Biochemist: The target is a universal stress protein from Thermodesulfobacteriota: MNLISKILAPIDCSEASINALNYAIKIAKKHRAELTVLYVVSYLKGTGSQAFSKDKGPNLTIKKGAKNQLEESWKSLGENEIEADLVVEYGDPFTEIMRCAKSKKNDVIVMGSHGRTGLMHVVMGSVAEKVVRYSPIPVLVVKDESHDLFQKFDYEYDLHKQY

The starting minibinder is: SKVEKILKKLIEFLEDIKEVAKEYFGDDDNGDVVVVFINLAGFLKAKGFDKDDIKEALKDSKITKKLLEKFFGGDASALKAQFKLLKKFLQ

This is the structural model for those sequences.
Amino acid sequence: MNLISKILAPIDCSEASINALNYAIKIAKKHRAELTVLYVVSYLKGTGSQAFSKDKGPNLTIKKGAKNQLEESWKSLGENEIEADLVVEYGDPFTEIMRCAKSKKNDVIVMGSHGRTGLMHVVMGSVAEKVVRYSPIPVLVVKDESHDLFQKFDYEYDLHKQY
Amino acid sequence: SKVEKILKKLIEFLEDIKEVAKEYFGDDDNGDVVVVFINLAGFLKAKGFDKDDIKEALKDSKITKKLLEKFFGGDASALKAQFKLLKKFLQ
């Protein structure tokens, strides 16, 4: 009956991503849908000394820190009525979001328009833009400021690359 | 048709999305805080429909009109973009 039974909510623990997660929780309750909360810890090529590489993956300190951060974010929401599948992945956020959606057979993605590194007044962050362009399932984007999310994407160009 | 069934479910989804957004974000400020993006061609292909199934369903379907009106009710540019992508996929 429902189009929605398996929701994916990718977060980076930013305020925008948590706001989108709160919305995803409301949908999950209404539809009695499964909820996966995915925290992607990105590669840090050229971004800092705490980076991890594709070849070696994260060490135990990074794994424990990421897991604790996700669990604390979930607990801080005070949600008692549903259980979420709390998943931590490591790598490129776009790649890991698409991989997770395929693996868990999610039927919808709910995400913020911006993440931790999003610029104010930018219409949509780079991760959200890629997900919107390439996702074969609906993507619900929760705005934090702008109404102008329908800027021209080159959907025809990107669709050609997919097919 | 099977495509018609999926499109009807998509209409129900859009209605539920608006209802939940209204409950969570309020109903009087007129901002669409939640925007839905669907690659309609990719979505239908992922549901197992080939080009012929989609072509046939879209040719004479009132459901397709209702979907586009509900989905893009106040945004003609988004509607045009989705049709343009779908038409290219069907070529």

Structural biologist: All structures and binding effects here are computed predictions, not measurements.

Biochemist: What do the binder mutations Val33→Ile, Asn39→Asp, Lys45→Arg and Ala78→Val do to binding?

Structural biologist: Predicted binding holds steady, so the starting sequence remains the working design. Ile33 keeps the loop's backbone hydrogen bond to target Lys143, which needs no particular side chain. Asp39, like asparagine, only grazes the target. Val78 still meets target Phe150, while Arg45 loses target Tyr163.

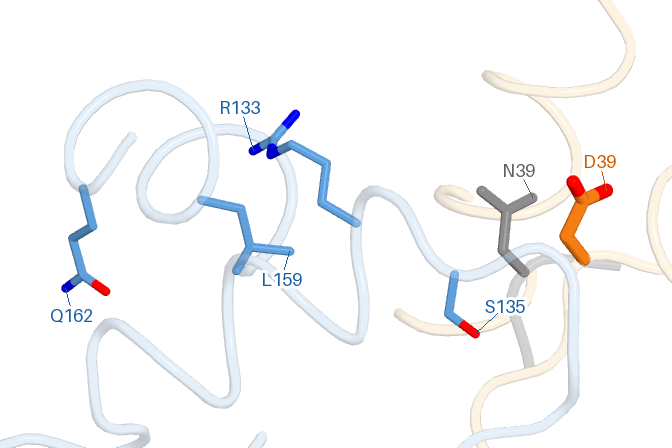
Asn39→Asp near target Arg133, Ser135, Leu159 and Gln162, with the old side chain gray, the new orange and the target blue. The close-ups each come from a single predicted structure, whose polar contacts are dashed; the description keeps to bonds found in a majority of the models.

Biochemist: True or false: Leu10→Ile, Phe25→Met, Val33→Thr and Phe43→Ile weaken binding.

Structural biologist: True, predicted binding is far weaker, with no reliable placement on the target. In the working design, Leu10 and Phe43 cover target Leu3, Phe43 also meets Pro138, and Phe25 lies against target Tyr23 and Val142. Removing both rings may leave these hydrophobic patches poorly covered.

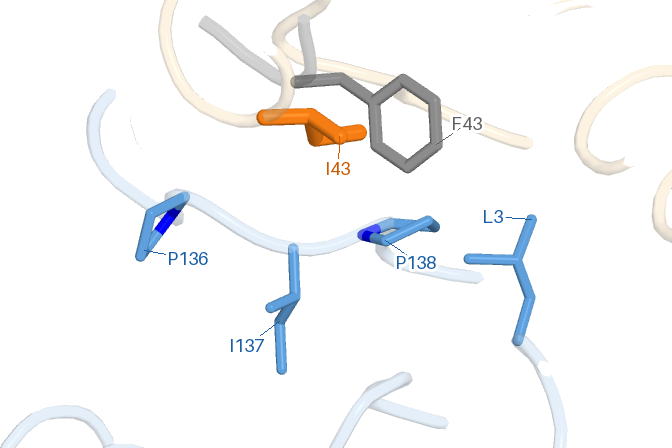
Phe43→Ile with target Leu3, Pro136, Ile137 and Pro138.

Biochemist: Compared with the working design, do Val20→Arg, Val36→Leu, Phe37→Trp and Leu85→Ala improve binding?

Structural biologist: No, predicted binding declines sharply, and no convincing complex forms. Val36 and Phe37 belong to a binder strand paired with the target's, touching target Leu140 and Val141 respectively, so extra bulk might disturb the pairing. Arg20 would also bring positive charge beside target Lys26 and Lys30.

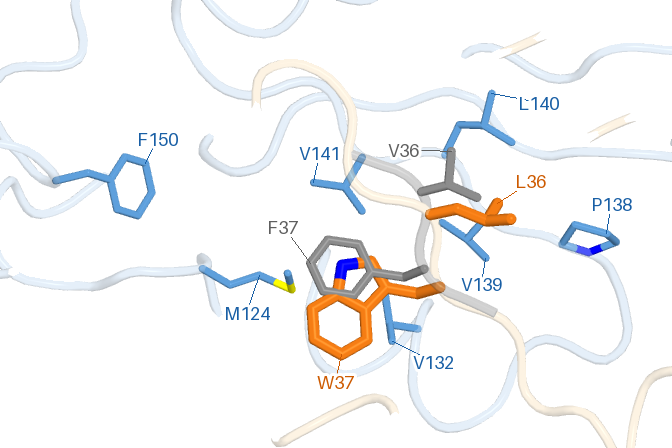
Phe37→Trp and Val36→Leu with target Val132, Val139, Leu140 and Val141.

Biochemist: Do Lys9→Phe, Phe13→Tyr, Asp16→Ser and Lys84→Asp make a better or worse binder?

Structural biologist: A far worse one, by prediction, with no dependable pose. Phe13, on the binder's first helix, sits among target Leu3, Ile4, Val108, Pro138 and Leu140, where a hydroxyl could be costly to bury. Serine also cannot reproduce Asp16's salt bridge to target Lys30.

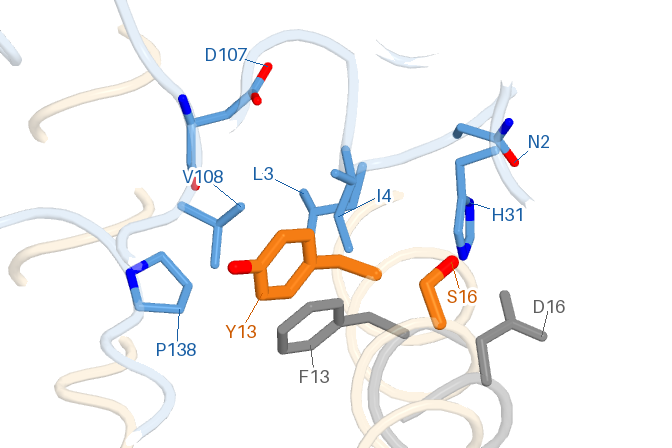
Phe13→Tyr and Asp16→Ser, laid onto the earlier pose, with target Leu3, Ile4, His31 and Val108.

Biochemist: Do Phe13→Val, Ile17→Glu and Val35→Phe sacrifice binding strength?

Structural biologist: Yes, predicted strength drops heavily, and the binder finds no clear position. Valine would underfill Phe13's site, and glutamate would put charge where Ile17 meets target Ile27 and Leu140. Phenylalanine might crowd the strand where Val35 pairs with target Val141. Any of these could be responsible.

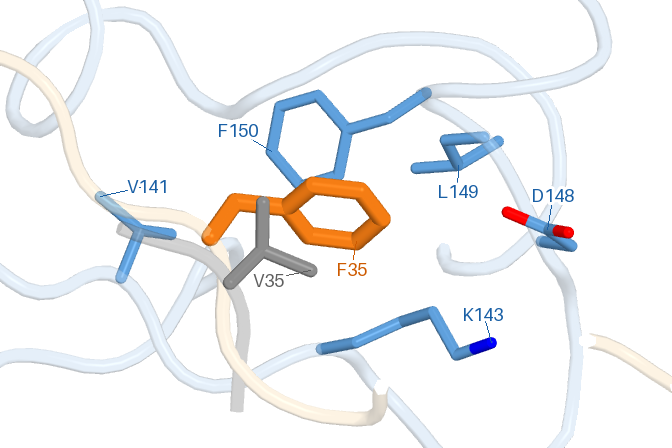
Val35→Phe with target Val141, Lys143, Leu149 and Phe150.

Biochemist: What do Val34→Leu, Leu85→His and Phe89→His do?

Structural biologist: They weaken predicted binding. On the strand, Leu34 keeps target Leu140 but trades Tyr23 for Val142, and binder Tyr24 also loses target Tyr23. That may outweigh the last helix's gains, where His85 hydrogen-bonds to target Glu156 and His89 reaches target Leu159.

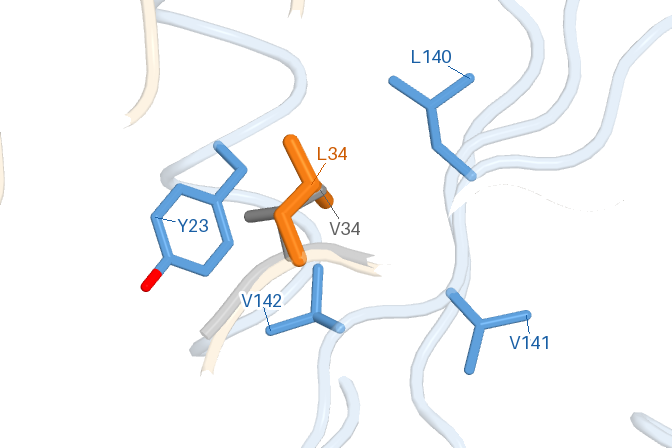
Val34→Leu with target Tyr23, Leu140 and Val142.

Biochemist: True or false: Tyr24→Phe, Asp75→Asn and Leu85→Ala make a weaker binder.

Structural biologist: False; predicted binding barely shifts, and the working design stays. Phe24 keeps tyrosine's contacts with target Asn22, Tyr23 and Lys26, suggesting the hydroxyl is dispensable. Asn75 exchanges target Phe150 for a hydrogen bond to Asp154, while Ala85 gives up target Glu156 and Leu159.

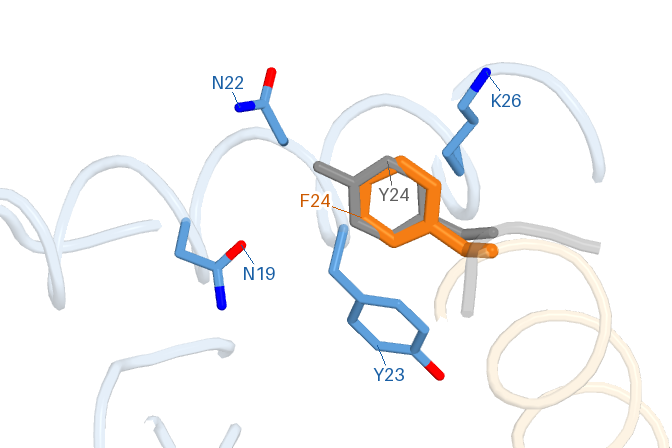
Tyr24→Phe with target Asn22, Tyr23 and Lys26.

Biochemist: Is binding improved with Phe25→Val, Lys45→Ile, Lys47→Glu and Leu85→Ile?

Structural biologist: No, it is predicted to decline, and the binder shifts. Val25, perhaps too short, loses target Tyr23 and Val142. Ile45 and Glu47 have no lasting contacts, Ile85 only skims the target, and the first helix loses contacts with target Leu3 and Ile4.

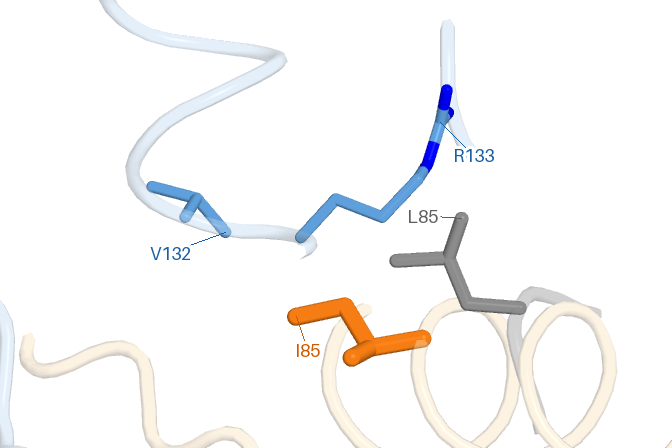
Leu85→Ile with target Val132 and Arg133, the old binder laid onto the new pose.

Biochemist: Better or worse with Glu12→Tyr, Asp16→Gln and Phe43→Val?

Structural biologist: Worse in the prediction, with an altered pose. Neutral Gln16 still touches target His31 but loses the hydrogen bond to it and the Lys30 salt bridge. Val43, on the second helix, no longer covers target Leu3 and Pro138, plausibly for lack of reach. Position 12 stays out of contact.

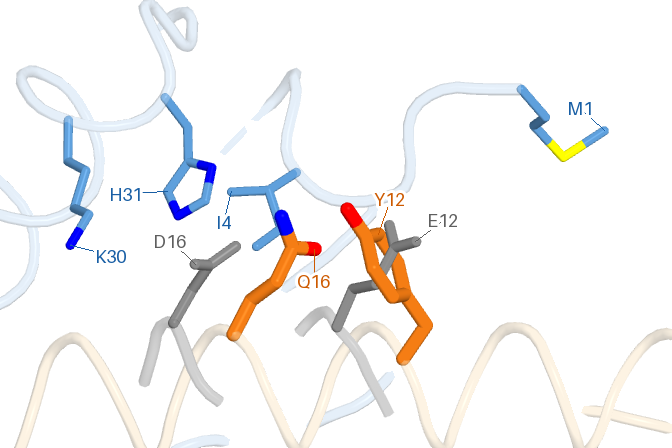
Asp16→Gln and Glu12→Tyr with target Met1, Ile4, Lys30 and His31.

Biochemist: Do Ala21→Ile, Phe37→Glu, Ala78→Leu and Lys84→Ala cost binding strength?

Structural biologist: Yes, predicted strength falls and the binder moves. Glu37 keeps the backbone bond to target Val139 and contact with Val132, but loses Met124, Val141, Leu149 and Phe150; charge probably suits these greasy neighbours poorly. Leu78 also loses target Phe150. Ile21 gains target Tyr23, but binder Ile17 and Val20 lose their contacts with it.

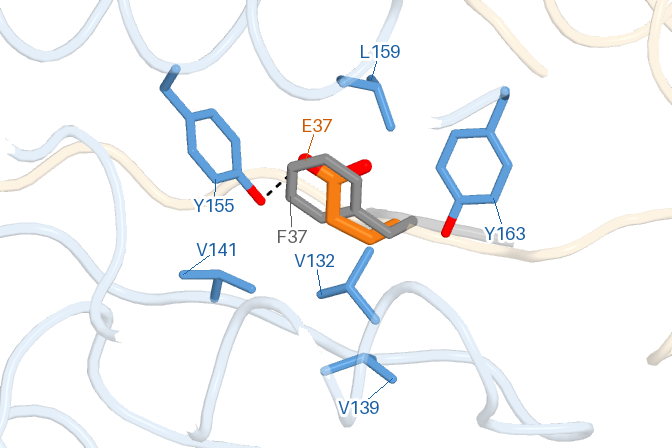
Phe37→Glu with target Val132, Val139 and Val141, the old binder laid onto the new pose.

Biochemist: What happens with Ala21→Val, Asp32→Asn, Phe43→Leu and Leu85→Glu?

Structural biologist: Modelled binding weakens, and the pose shifts. Again a larger residue 21 presses on target Tyr23 while binder Ile17 loses its hydrogen bond there, hinting at crowding. Asn32 loses the hydrogen bond to target Lys143, Leu43 keeps target Pro138 but not Leu3, and Glu85 disengages.

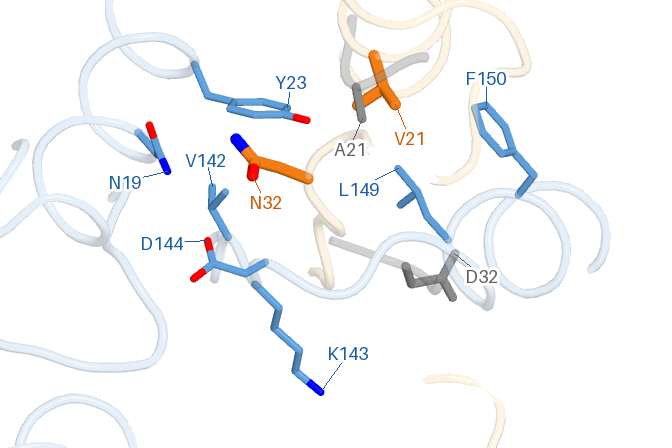
Asp32→Asn and Ala21→Val with target Asn19, Tyr23 and Lys143, the old binder laid onto the new pose.

Biochemist: True or false: Val20→Phe, Tyr24→Met and Phe25→Tyr weaken binding.

Structural biologist: False; predicted binding is comparable, and the working design stands. Phe20 and Met24 still cover the target helix around Tyr23 and Lys26, which seems to accept varied hydrophobic shapes. Tyr25 keeps target Tyr23 but loses Val142, and binder Glu19 loses its salt bridge to target Lys30.

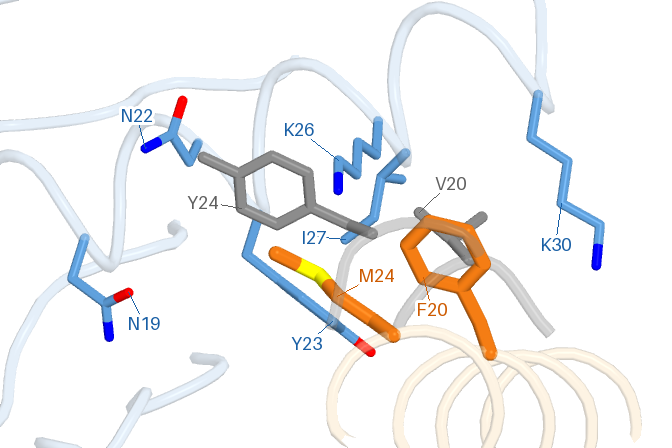
Val20→Phe and Tyr24→Met with target Asn22, Tyr23, Lys26 and Ile27.

Biochemist: Do Ile11→Pro, Tyr24→Phe, Val33→Gln and Phe37→His improve on the working design?

Structural biologist: Yes, predicted binding improves, and this variant becomes the working design. His37, a smaller and more polar ring, keeps target Val132, Val141 and the Val139 backbone bond but sheds other contacts. Phe24 and Gln33 preserve their predecessors' interactions. Pro11 has no target contact, though nearby binder Ile6 replaces Leu10 against target Leu3. The contacts don't readily explain the gain.

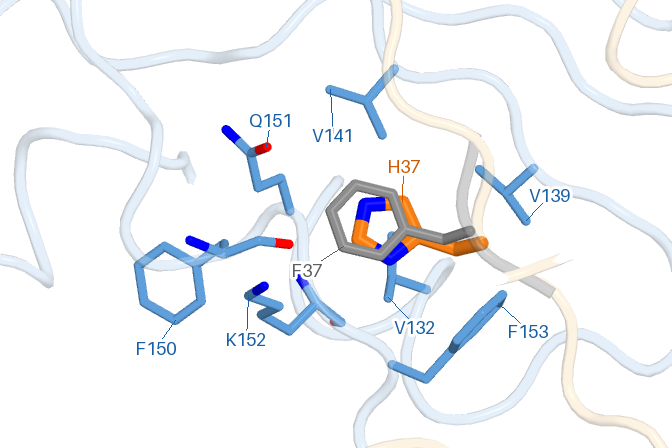
Phe37→His with target Val132, Val139, Val141 and Phe153.

Biochemist: Do Ala41→Asn, Asp75→Thr and Leu85→Phe make it better or worse?

Structural biologist: Worse, as computed. Asn41 loses alanine's contact with target Tyr163, Phe85 merely keeps target Leu159, and position 75 is unengaged either way. Farther off, binder Ile6 leaves target Leu3 and binder Asp16 loses its salt bridge, so the cause may be indirect.

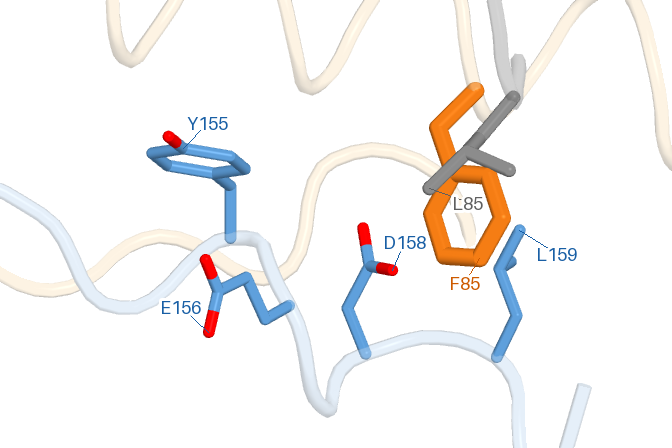
Leu85→Phe with target Tyr155, Glu156 and Leu159.

Biochemist: Do Gln33→Val, Val35→Leu, His37→Lys and Ala41→Pro sacrifice strength?

Structural biologist: Yes, predicted binding is far weaker, without a trustworthy pose. Lysine would put charge where His37 meets target Val132 and Val141, and proline could distort the second helix. Val33 restores a residue tolerated earlier, and Leu35's effect can't be separated here.

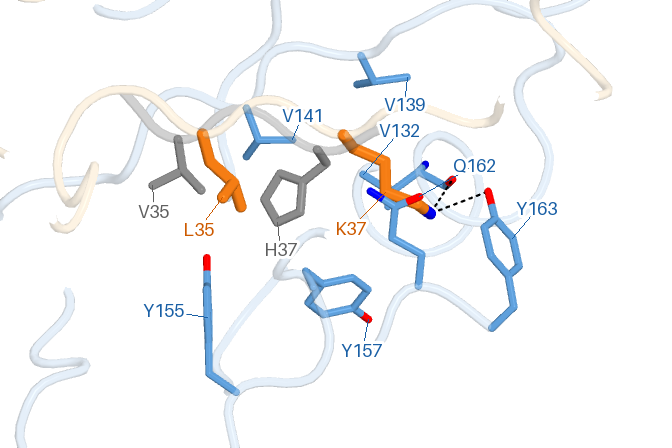
His37→Lys and Val35→Leu with target Val132, Val139 and Val141.

Biochemist: What do Glu12→Lys, Phe43→Tyr and Ala46→Tyr do?

Structural biologist: They strengthen predicted binding, giving a new working design with a shifted pose. Where Ala46 only brushed target Pro136, Tyr46 rests against Pro136 and Ile137 and hydrogen-bonds to the backbone of Asn106. That use of both ring and hydroxyl is the likeliest gain, though it isn't isolated. Tyr43 keeps target Pro138 but loses Leu3 and a backbone bond to Pro136. Lys12 makes no contact, and binder Asp16 loses its salt bridge.

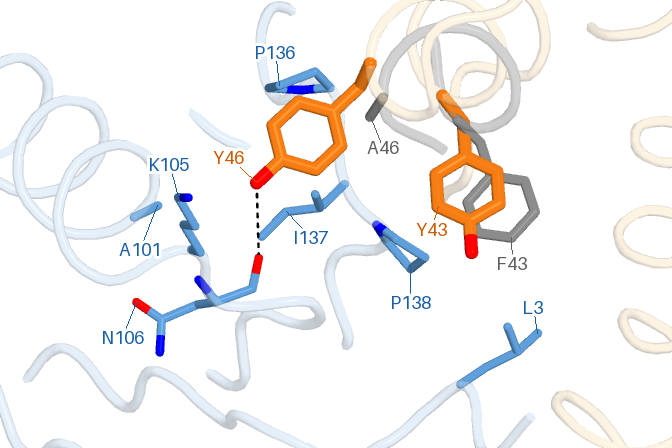
Phe43→Tyr and Ala46→Tyr with target Asn106, Pro136, Ile137 and Pro138.

Biochemist: True or false: Val35→Leu, Leu85→Ala and Leu90→Val weaken binding.

Structural biologist: False, predicted binding strengthens, and all three are kept. Leu35 retains the backbone pairing with target Val141 and adds contacts with Lys143, Phe150, Gln151 and Phe153. Ala85 hardly meets the target and Val90 stays clear, but binder Ser77 and Ala81 now engage target Asp154. Leu35 and Ala85 each appeared in a much weaker variant, so accompanying residues evidently matter.

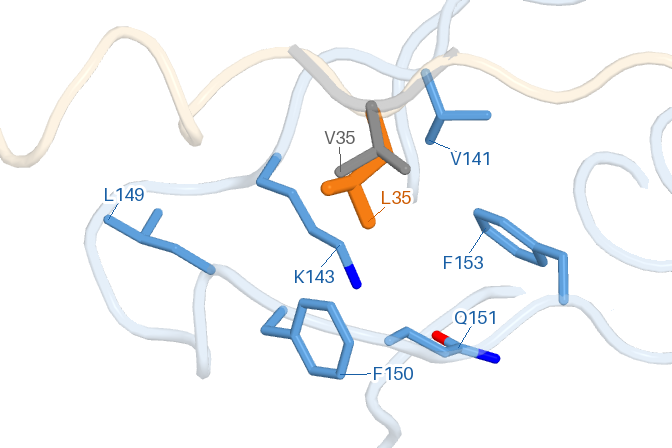
Val35→Leu with target Val141, Lys143, Phe150, Gln151 and Phe153.

Biochemist: Which design is best overall?

Structural biologist: This last one, which has a confidently modelled interface and is predicted to bind far better than the start: SKVEKILKKLPKFLEDIKEVAKEFFGDDDNGDQVLVHINLAGYLKYKGFDKDDIKEALKDSKITKKLLEKFFGGDASALKAQFKALKKFVQ

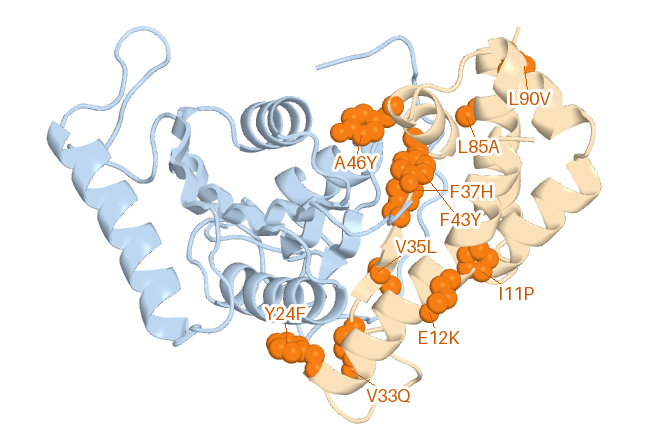
The final complex, with the target pale blue, the binder pale orange and side chains that differ from the start as orange spheres.

Biochemist: What does this target want from a binder?

Structural biologist: The predictions favor backbone pairing from binder positions 33, 35 and 37 to target Lys143, Val141 and Val139. Along that stretch, they favor valines at 34 and 36 against target Leu140, leucine at 35 and an uncharged ring such as histidine at 37.

On the first helix, they favor Phe13 and Ile17 over the target's hydrophobic patch of Leu3, Ile4, Pro138 and Leu140. Positions 20, 24 and 25 suit hydrophobic side chains around target Tyr23 and Val142, with a ring at 25. The second helix does best with tyrosines at 43 and 46 along the target's Pro136 to Pro138 loop.

They disfavor charge at 17, 20 or 37, replacing Phe13, enlarging Ala21, aliphatic residues at 25 or 43, and Phe35 or Trp37. Because every variant combines mutations, these preferences remain inferences.